# An antibody Fv against an Acidobacteriota FG-GAP repeat protein

The surface this Fv covers on its target, an FG-GAP repeat protein from Acidobacteriota, is mostly loop, with a short helix at one edge and a mixture of acidic and aromatic side chains.

Target: MNIKRMLFLMACLLLGVPTWGGHTLTAQEQKVLQNWLAHHPEYRIATDEDCDCADDIRQMKAGWDGAWKPVPDYHPYTATGDFNGDGVEDFAVVVIERSKQENNFALVVFNGPFKSETASPAFMQSGLDLKYQGLFYGPPRPKPYRLLLGRFESDSGVVLIPHGRGYKLSD

Starting Fv: VH: EVQLQQSGAELVKPGASVKLSCKASGYTFTDYSMHWVKQRPGRGLEWIGRIKTDDDLIKYNEKFKSKATLTVDKPSSTAYMQLSSLTSEDSAVYYCARVATPDTPGLGYWGQGTTLTVSS VL: QAVVTQESALTTSPGETVTLTCRSSTGNWYLVPGVNWVQEKPDHLFTGLIGGTDIRFPGVPARFSGSLIGNKAALTITGAQTEDEAIYFCALILIPRYVFGGGTKLTVL

Predicted starting complex, target first:
């Protein structure tokens, strides 16, 4: 673990940020993403507005029902965490294929560590419709934590299950 | 000590409306949502909905969306549920409930229930 | 949509270990925040026992524990007592929604 990662982990603990992941990319993760996007101009980053789920985002940030801790950095289309269980932070983003009007979402997952900007995705699934859906990782769901893609307030969705050096979607 | 005190039993005619109450004490009312649950013999428990007590944002079970109306009165720390166009299917015990802790989902504190009888 | 199924009745004796189960039609516990276990004693006295999968609420006796066994959530009472005779409901938690099972009547003889 380099000094920057150690200082980041310490800052998260001091500020009360959950140690299991988040919804904001580190500077290095952002560089990896921007480099990948530069080589894939057919995609743009999906934004919160692409979800059409503003009320759900507000509830996630404020805390659901008083029973769930606020997630002030919640964004439905970005997630960080240890998705494959190797003890190293990974990240996921959703991108939009510019040329399509329907089924134009793609989920892209990168496994850490990120020693250079030229990392390739460990998983990519295009042709998705992700309106009203978001990424989730960590409690209150049971361990081992997996990256989830699903609707808010629902038992419907998919789990990214580690498989080889990448992932497969659950049924 | 967290307490949820519900209004007394109601005997009403079909087609009427009724407003049930749930007075909260022992905690800061606006820190927790209030949930409502219906119990009929042999039918188990059905979640009706939840109202956020700080901003009145409501989520209903779709089955009850045209039947129930949830409101709160912050100064009195009281939640209300109005049931409209009553039928015999609405005869039940109704509970208000709150999550047990601020960091774990799950209903922990329950009112004593209000029995509603809809009689022709 | 989701259907939650519980045993209708179980019988145990004081001091025995008994396990109540809760099956969701989805069966994939990664997709949901967990299960809520609630006890109903006579005259409509409801008390929450467990939230999440296995988090015991404050004041709940240590003999109550929650777990996953295969595709089922389970409530285990280790060393059942006569006052544990009650109806036990489980609910699938979908924040903010709850989907309750039919309840298990536990008899302690």
């Amino acid at each position: 673990m380099n000094i920057k990662r150690m200082l980041f982990l310490m800052a998260c603990l001091l500020l009360g940020v959950p140690t299991w992941g988040g919804h904001t990319l580190t500077a290095q993760e952002q560089k990896v993403l921007q480099n990948w996007l530069a080589h894939h101009p057919e995609y743009r980053i999906a934004t919160d507005e692409d979800c059409d789920c503003a009320d759900d985002i507000r509830q996630m940030k404020a805390g659901w029902d008083g029973a769930w801790k606020p997630v002030p950095d919640y964004h439905p289309y970005t997630a960080t965490g240890d998705f494959n269980g190797d003890g190293v932070e990974d990240f996921a983003v959703v991108v939009i294929e510019r040329s399509k009007q329907e089924n134009n979402f793609a989920l892209v997952v990168f496994n850490g560590p990120f020693k250079s900007e030229t990392a390739s995705p460990a998983f990519m699934q295009s042709g998705l419709d992700l309106k009203y859906q978001g990424l989730f990782y960590g409690p209150p769901r049971p361990k081992p934590y997996r990256l989830l893609l699903g609707r808010f307030e629902s038992d419907s969705g998919v789990v990214l299950i580690p498989h080889g050096r990448g992932y497969k979607l659950s049924d | 000590e967290v307490q949820l005190q519900q209004s007394g039993a109601e005997l009403v005619k079909p087609g009427a409306s009724v407003k049930l109450s749930c007075k909260a004490s022992g905690y800061t009312f606006t820190d927790y949502s209030m949930h409502w649950v219906k119990q009929r013999p042999g039918r188990g428990l059905e979640w009706i909905g939840r109202i956020k007590t700080d901003d009145d944002l409501i989520k209903y079970n779709e089955k009850f969306k045209s039947k129930a109306t949830l409101t709160v009165d912050k100064p009195s720390s009281t939640a209300y549920m109005q049931l409209s166009s009553l039928t015999s299917e609405d005869s039940a015990v109704y509970y208000c409930a709150r999550v047990a802790t601020p960091d774990t989902p799950g209903l922990g504190y329950w009112g004593q229930g209000t029995t509603l009888t809809v009689s022709s | 949509q989701a259907v939650v199924t519980q045993e209708s009745a179980l019988t145990t004796s004081p001091g025995e270990t008994v396990t109540l189960t809760c099956r969701s039609s989805t069966g994939n516990w990664y997709l949901v925040p967990g299960v809520n276990w609630v006890q109903e004693k006579p005259d409509h006295l409801f008390t929450g026992l467990i939230g999440g999968t296995d988090i015991r609420f404050p004041g709940v006796p240590a003999r109550f524990s929650g777990s996953l066994i295969g595709n089922k959530a389970a409530l285990t009472i280790t060393g059942a007592q006569t006052e544990d005779e009650a109806i036990y409901f489980c609910a699938l938690i979908l924040i903010p929604r709850y989907v309750f099972g039919g309840g298990t009547k536990l008899t302690v003889l």

Numbering is sequential along each chain. Initially the heavy chain meets target Q59, D65 and A67, while the light chain covers target W64, P140 and the stretch from E153 to V159. Every structure here, and every gain, loss or lack of change in binding, is a computational estimate. Each step modifies the incumbent, the best design so far.

## CDR-L1 and the loop around target D155

Step 1 substitutes L to W at light position 31, and the predicted effect on affinity is strongly beneficial. The leucine lies along target D155 and G157 to V159. The tryptophan reaches target F136, R141 and G150 and hydrogen-bonds to the backbone of R151 and S154. The Fv also resettles, bringing heavy H35 and W47 against target W64, so the gain may reflect both the broad indole and the new seating. This becomes the incumbent.

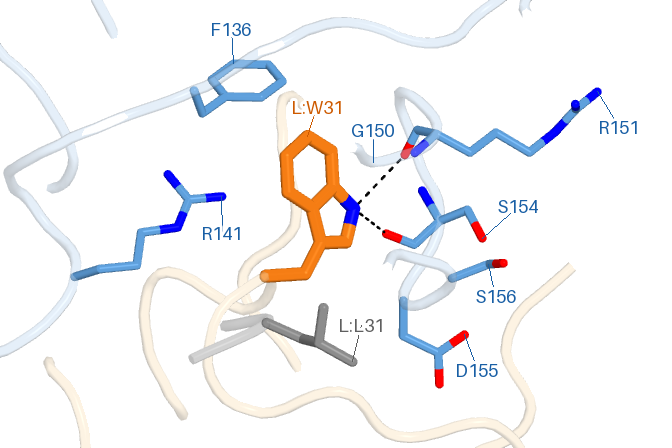
Light L to W at position 31, with the old side chain gray, the new one orange and target residues, including F136, R141 and D155, blue. In every panel, a dashed line is a polar contact in that particular model; the discussion ignores those that don't recur across predictions.

## The heavy-chain loops along target Q59 to A67

Step 2 swaps in heavy K to Y at position 52, heavy L to Q at 57 and light N to E at 28, leaving a much weaker predicted binder. The original residues touch target A62, Q59 and the G157 backbone, respectively. The variant cannot be placed reliably, so its contacts offer no explanation.

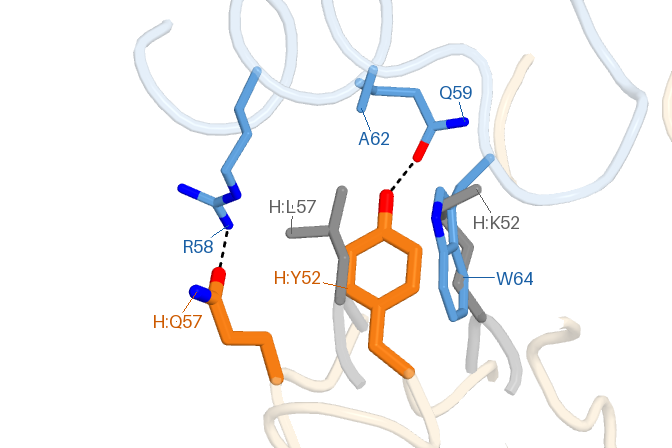
Heavy K to Y at 52 and L to Q at 57, near target Q59 and A62.

Step 3 combines heavy L to Y at position 57, heavy P to I at 105 and light T to P at 26, and appears to impair modelled binding severely. In the incumbent, these residues meet target Q59, G66 and A67, and D155, respectively. Proline cannot reproduce threonine's hydrogen bonding to that aspartate, but with no trustworthy structure the cause stays open.

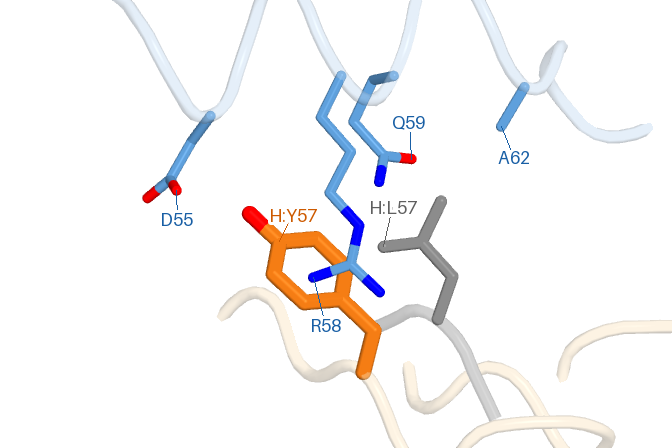
Heavy L to Y at 57, near target D55, R58, Q59 and A62.

Step 4, T to I at heavy position 104, is predicted to underperform the incumbent. Either side chain only grazes target G66. Hydrogen bonds disappear elsewhere, including that between the backbones of heavy P102 and target G66, suggesting an indirect effect on loop shape.

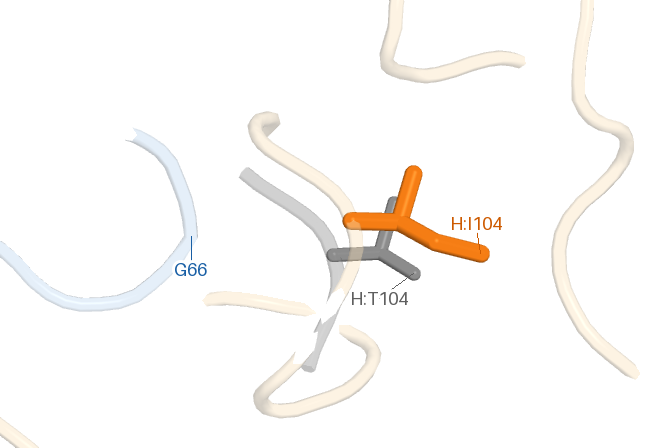
Heavy T to I at 104, beside target G66.

## The light-chain loops and the target's aromatic patch

Step 5 makes light substitutions T to I at position 26, L to I at 94 and I to S at 95, a set computed to be very unfavorable for binding. Position 94 keeps its partners, while 26 loses its hydrogen bonds to target D155. Light I95 nestles among target M60, W68, F136 and F152, whereas serine reaches only A67 and W68 in a displaced Fv. Lost hydrophobic burial is one plausible cause.

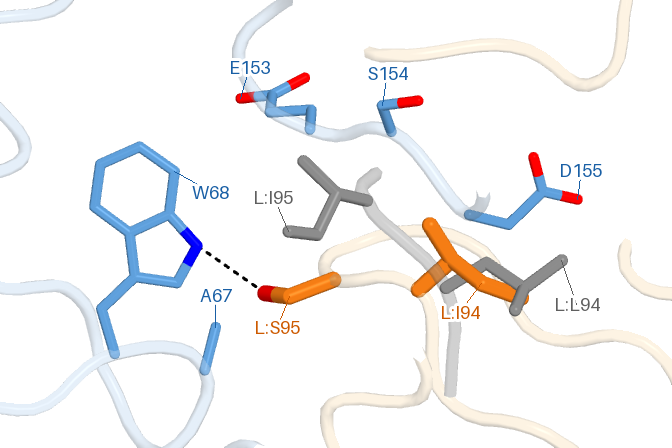
Light I to S at 95 and L to I at 94, near target W68 and E153 to D155, with the old binder superposed on the new pose.

Step 6, with heavy L to N at position 57, heavy T to N at 104 and light I to S at 95, produces far looser predicted binding. Small polar residues replace the leucine against target Q59 and the isoleucine in the aromatic patch. No dependable placement emerges, and the substitutions' effects cannot be separated.

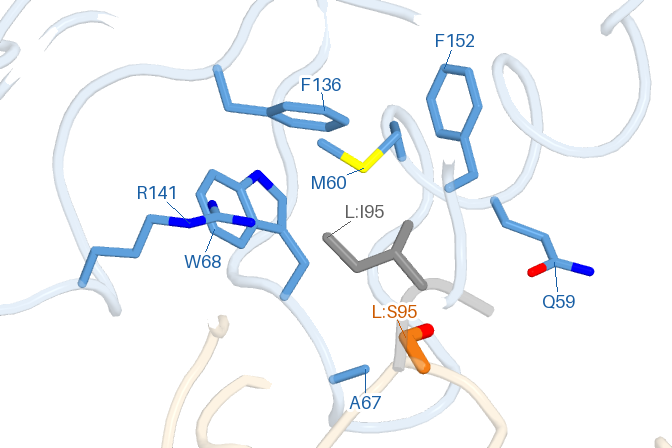
Light I to S at 95, near target M60, W68, F136 and F152.

Step 7 introduces heavy D to Y at position 103, light Y to G at 30 and light P to W at 33, with a sharply detrimental effect on computed affinity. Heavy 103 trades a salt bridge to target K69 for contact with W68 to P70. Glycine gives up target P142 and V159, and light 33 moves from target P140 to W68 and F136. The new aromatic contacts apparently cannot compensate for a shift that takes heavy H35 and W47 off target W64.

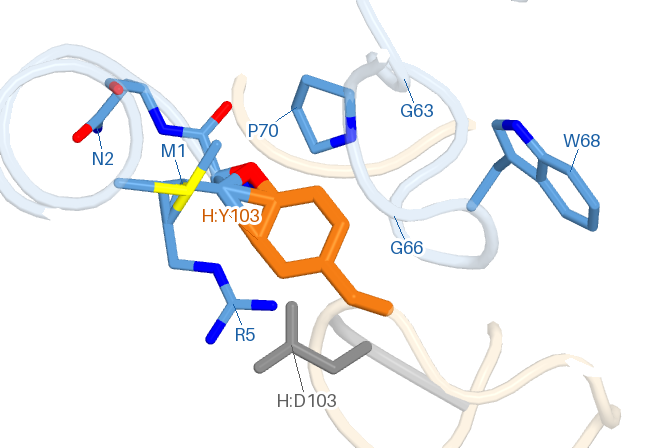
Heavy D to Y at 103, near target G66, W68 and P70, with the old binder superposed on the new pose.

Step 8 puts in W to N at light position 31, and the Fv ends up a much weaker binder in the prediction. Asparagine touches target D155 and bonds to the G157 backbone, but abandons F136 and G150. The Fv moves, again parting heavy H35 and W47 from target W64. This site seems to need more nonpolar surface than asparagine offers.

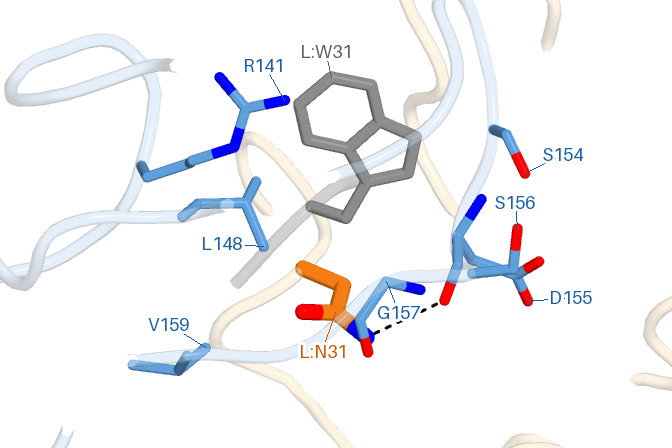
Light W to N at 31, near target L148 and S154 to G157.

Step 9, Y to I at light position 98, is expected to impair binding. Both residues touch target W64, but heavy K59 loses that tryptophan and light I95 loses target F152. The flat ring may support its neighbours better than a branched side chain does.

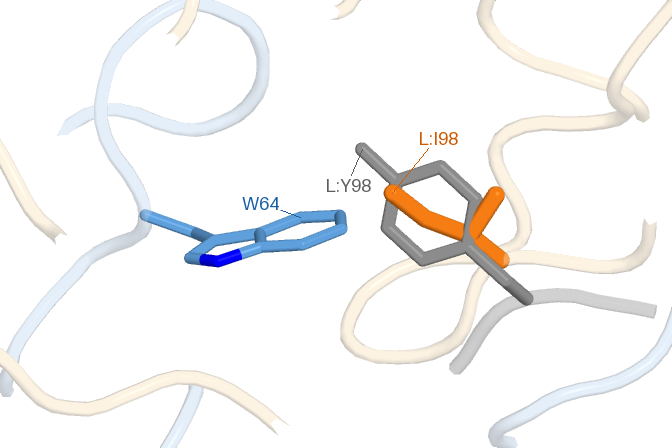
Light Y to I at 98, beside target W64.

Step 10 combines heavy L to K at position 57, light L to I at 94 and light I to V at 95, and falls far short of the incumbent in predicted binding. The lysine sits near target R58, where repulsion is likely. Position 94 keeps its partners, but as the Fv reorients, valine leaves target M60, W68, F136 and F152 for W64. Either the charge or the vacated patch could be responsible.

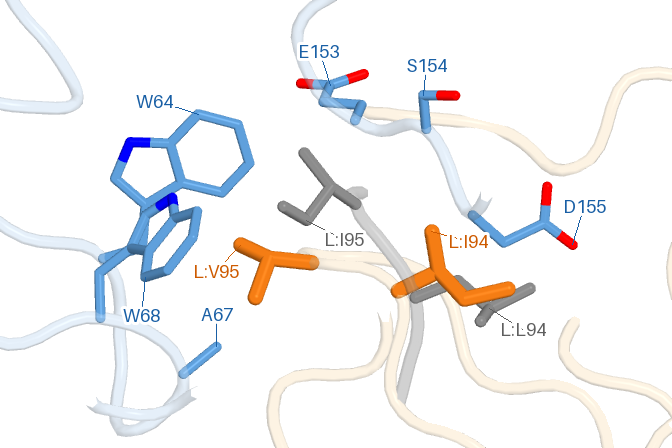
Light I to V at 95 and L to I at 94, near target W64, W68 and E153, with the old binder superposed on the new pose.

Step 11, P to M at light position 96, is computed to be favorable for binding. Proline contacts target D56, Q59, W64, W68 and E153. Methionine lets go of E153 but adds M60 and F152, probably because its long, flexible side chain reaches further into the hydrophobic patch. This design is the new incumbent.

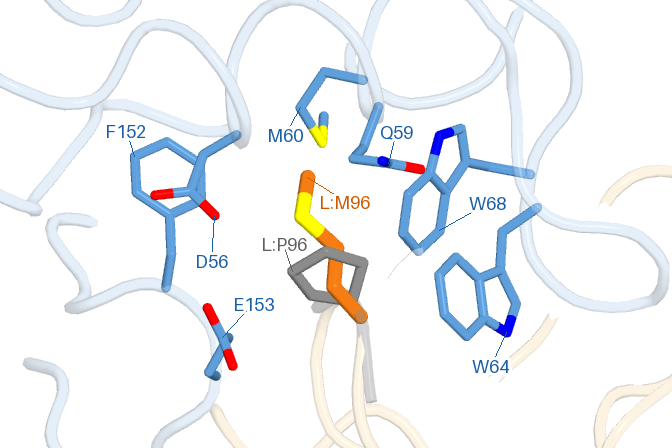
Light P to M at 96, among target M60, W64, W68 and F152.

## The heavy chain around target W64 and D65

Step 12, R to F at heavy position 50, produces much looser modelled binding. Arginine both lies against target W64 and hydrogen-bonds to Q59. Phenylalanine keeps only the former contact, and heavy W47 and K59 come away from target W64. The site apparently wants a polar tip as well as a flat face.

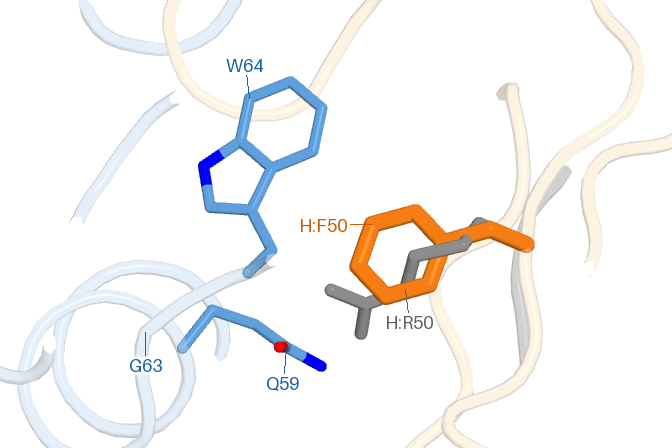
Heavy R to F at 50, near target Q59, G63 and W64.

Step 13 makes Y to Q at heavy position 32, and the expected effect on affinity is detrimental. Tyrosine merely brushes target D65, and glutamine makes no lasting contact. Backbone hydrogen bonds from heavy S33 to target D65 and heavy T104 to target G66 vanish, so the ring may brace these loops.

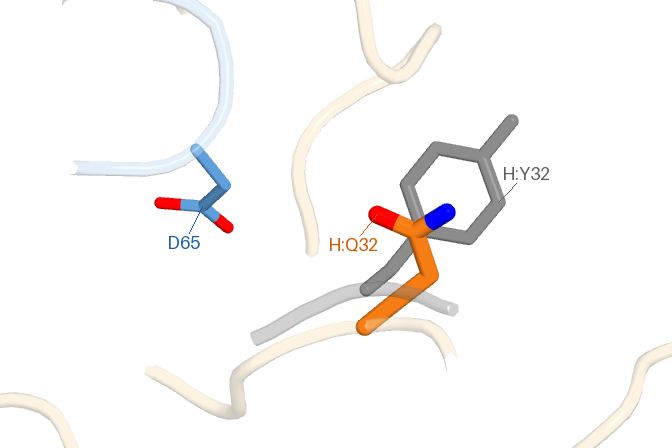
Heavy Y to Q at 32, near target D65.

Step 14 swaps in heavy S to R at position 33, light P to S at 33 and light L to P at 92, giving a weaker predicted binder. Arginine replaces serine's hydrogen bonds to target D65 with a salt bridge. Light 33 moves from target R141 to A67, and light 92 loses a marginal contact with target D155. The accompanying shift breaks heavy K59's salt bridge to target D55 and puts heavy E62 near target E153, which may outweigh the new ion pair.

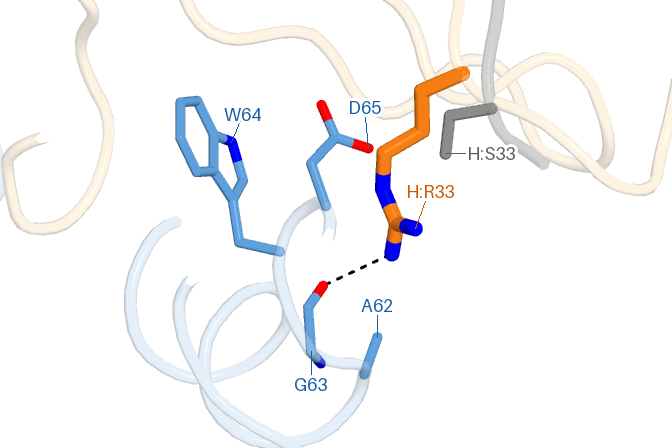
Heavy S to R at 33, near target G63, W64 and D65.

## CDR-L1 between target P140 and G157

Step 15 brings together heavy T to I at position 104, light W to L at 31 and light P to L at 33, and appears to improve predicted binding. Heavy 104 loses its backbone bond to target G66. Light L31 gives up target F136 but keeps L148, G150 and D155 to G157. Light L33 exchanges a backbone bond to target R141 for contact with W20, P140 and R141.

That added packing is a tempting explanation, but no variant isolates it. Both heavy I104 and light L31 fare worse in earlier single comparisons, so context seems to matter. All three substitutions carry forward.

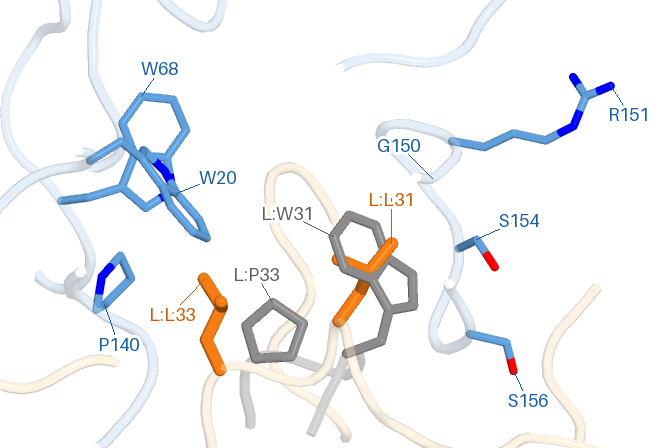
Light W to L at 31 and P to L at 33, near target W20, P140, G150 and S156.

Step 16 makes light substitutions W to L at position 29, Y to E at 30 and L to V at 33, and underperforms the incumbent in computed binding. Position 29 loses its hydrogen bonds to target D155. Glutamate keeps the tyrosine's backbone bonds but drops target S170 and brings negative charge near D155. Valine still touches target W20 and P140, but not R141. Any of these could contribute.

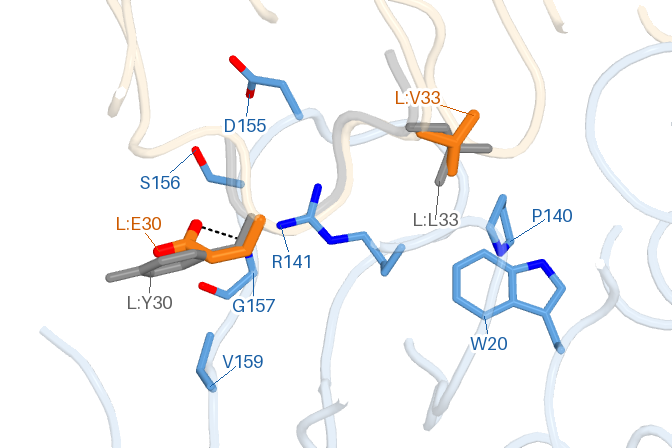
Light Y to E at 30 and L to V at 33, near target W20, P140, R141 and D155.

## What the target asks of a binder

The best design is that of step 15, with a confidently modelled interface and far better predicted binding than the start. It differs by heavy T to I at 104, light P to L at 33 and light P to M at 96.

Final Fv: VH: EVQLQQSGAELVKPGASVKLSCKASGYTFTDYSMHWVKQRPGRGLEWIGRIKTDDDLIKYNEKFKSKATLTVDKPSSTAYMQLSSLTSEDSAVYYCARVATPDIPGLGYWGQGTTLTVSS VL: QAVVTQESALTTSPGETVTLTCRSSTGNWYLVLGVNWVQEKPDHLFTGLIGGTDIRFPGVPARFSGSLIGNKAALTITGAQTEDEAIYFCALILIMRYVFGGGTKLTVL

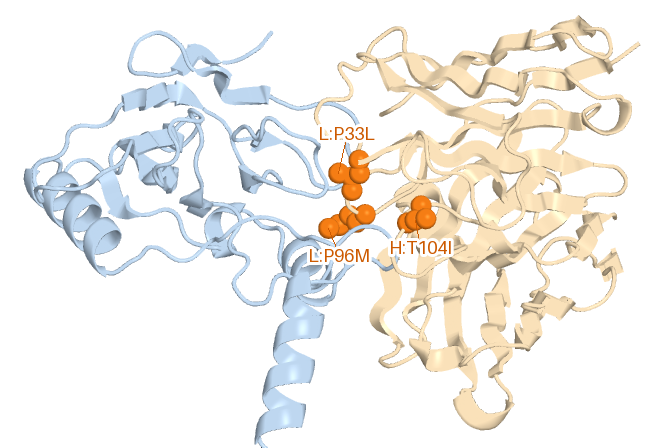
The final complex, with the target pale blue, the binder pale orange and side chains that differ from the start as orange spheres.

The predictions favor hydrophobic reach into the target's aromatic patch, with light M96 against M60, W64 and F152, and light I95 against W20, W68 and F136. They also favor nonpolar bulk at light 31, either tryptophan or, in the final setting, leucine. Light W29 and Y30 hydrogen-bond to target D155, and light L33 covers target P140, though these are tested only in combinations.

On the heavy side, the predictions favor H35, W47 and R50 gathered around target W64, with the arginine also bonding to Q59. Heavy K59 and light R97 supply positive charge for target E153. Tyrosines at heavy 32 and light 98 are worth keeping despite little direct contact in the final design.

The models argue against asparagine at light 31 and phenylalanine at heavy 50 and, less certainly, against shrinking light 95 or placing positive charge near target R58. New local contacts are a poor trade when the heavy chain loosens its hold on target W64.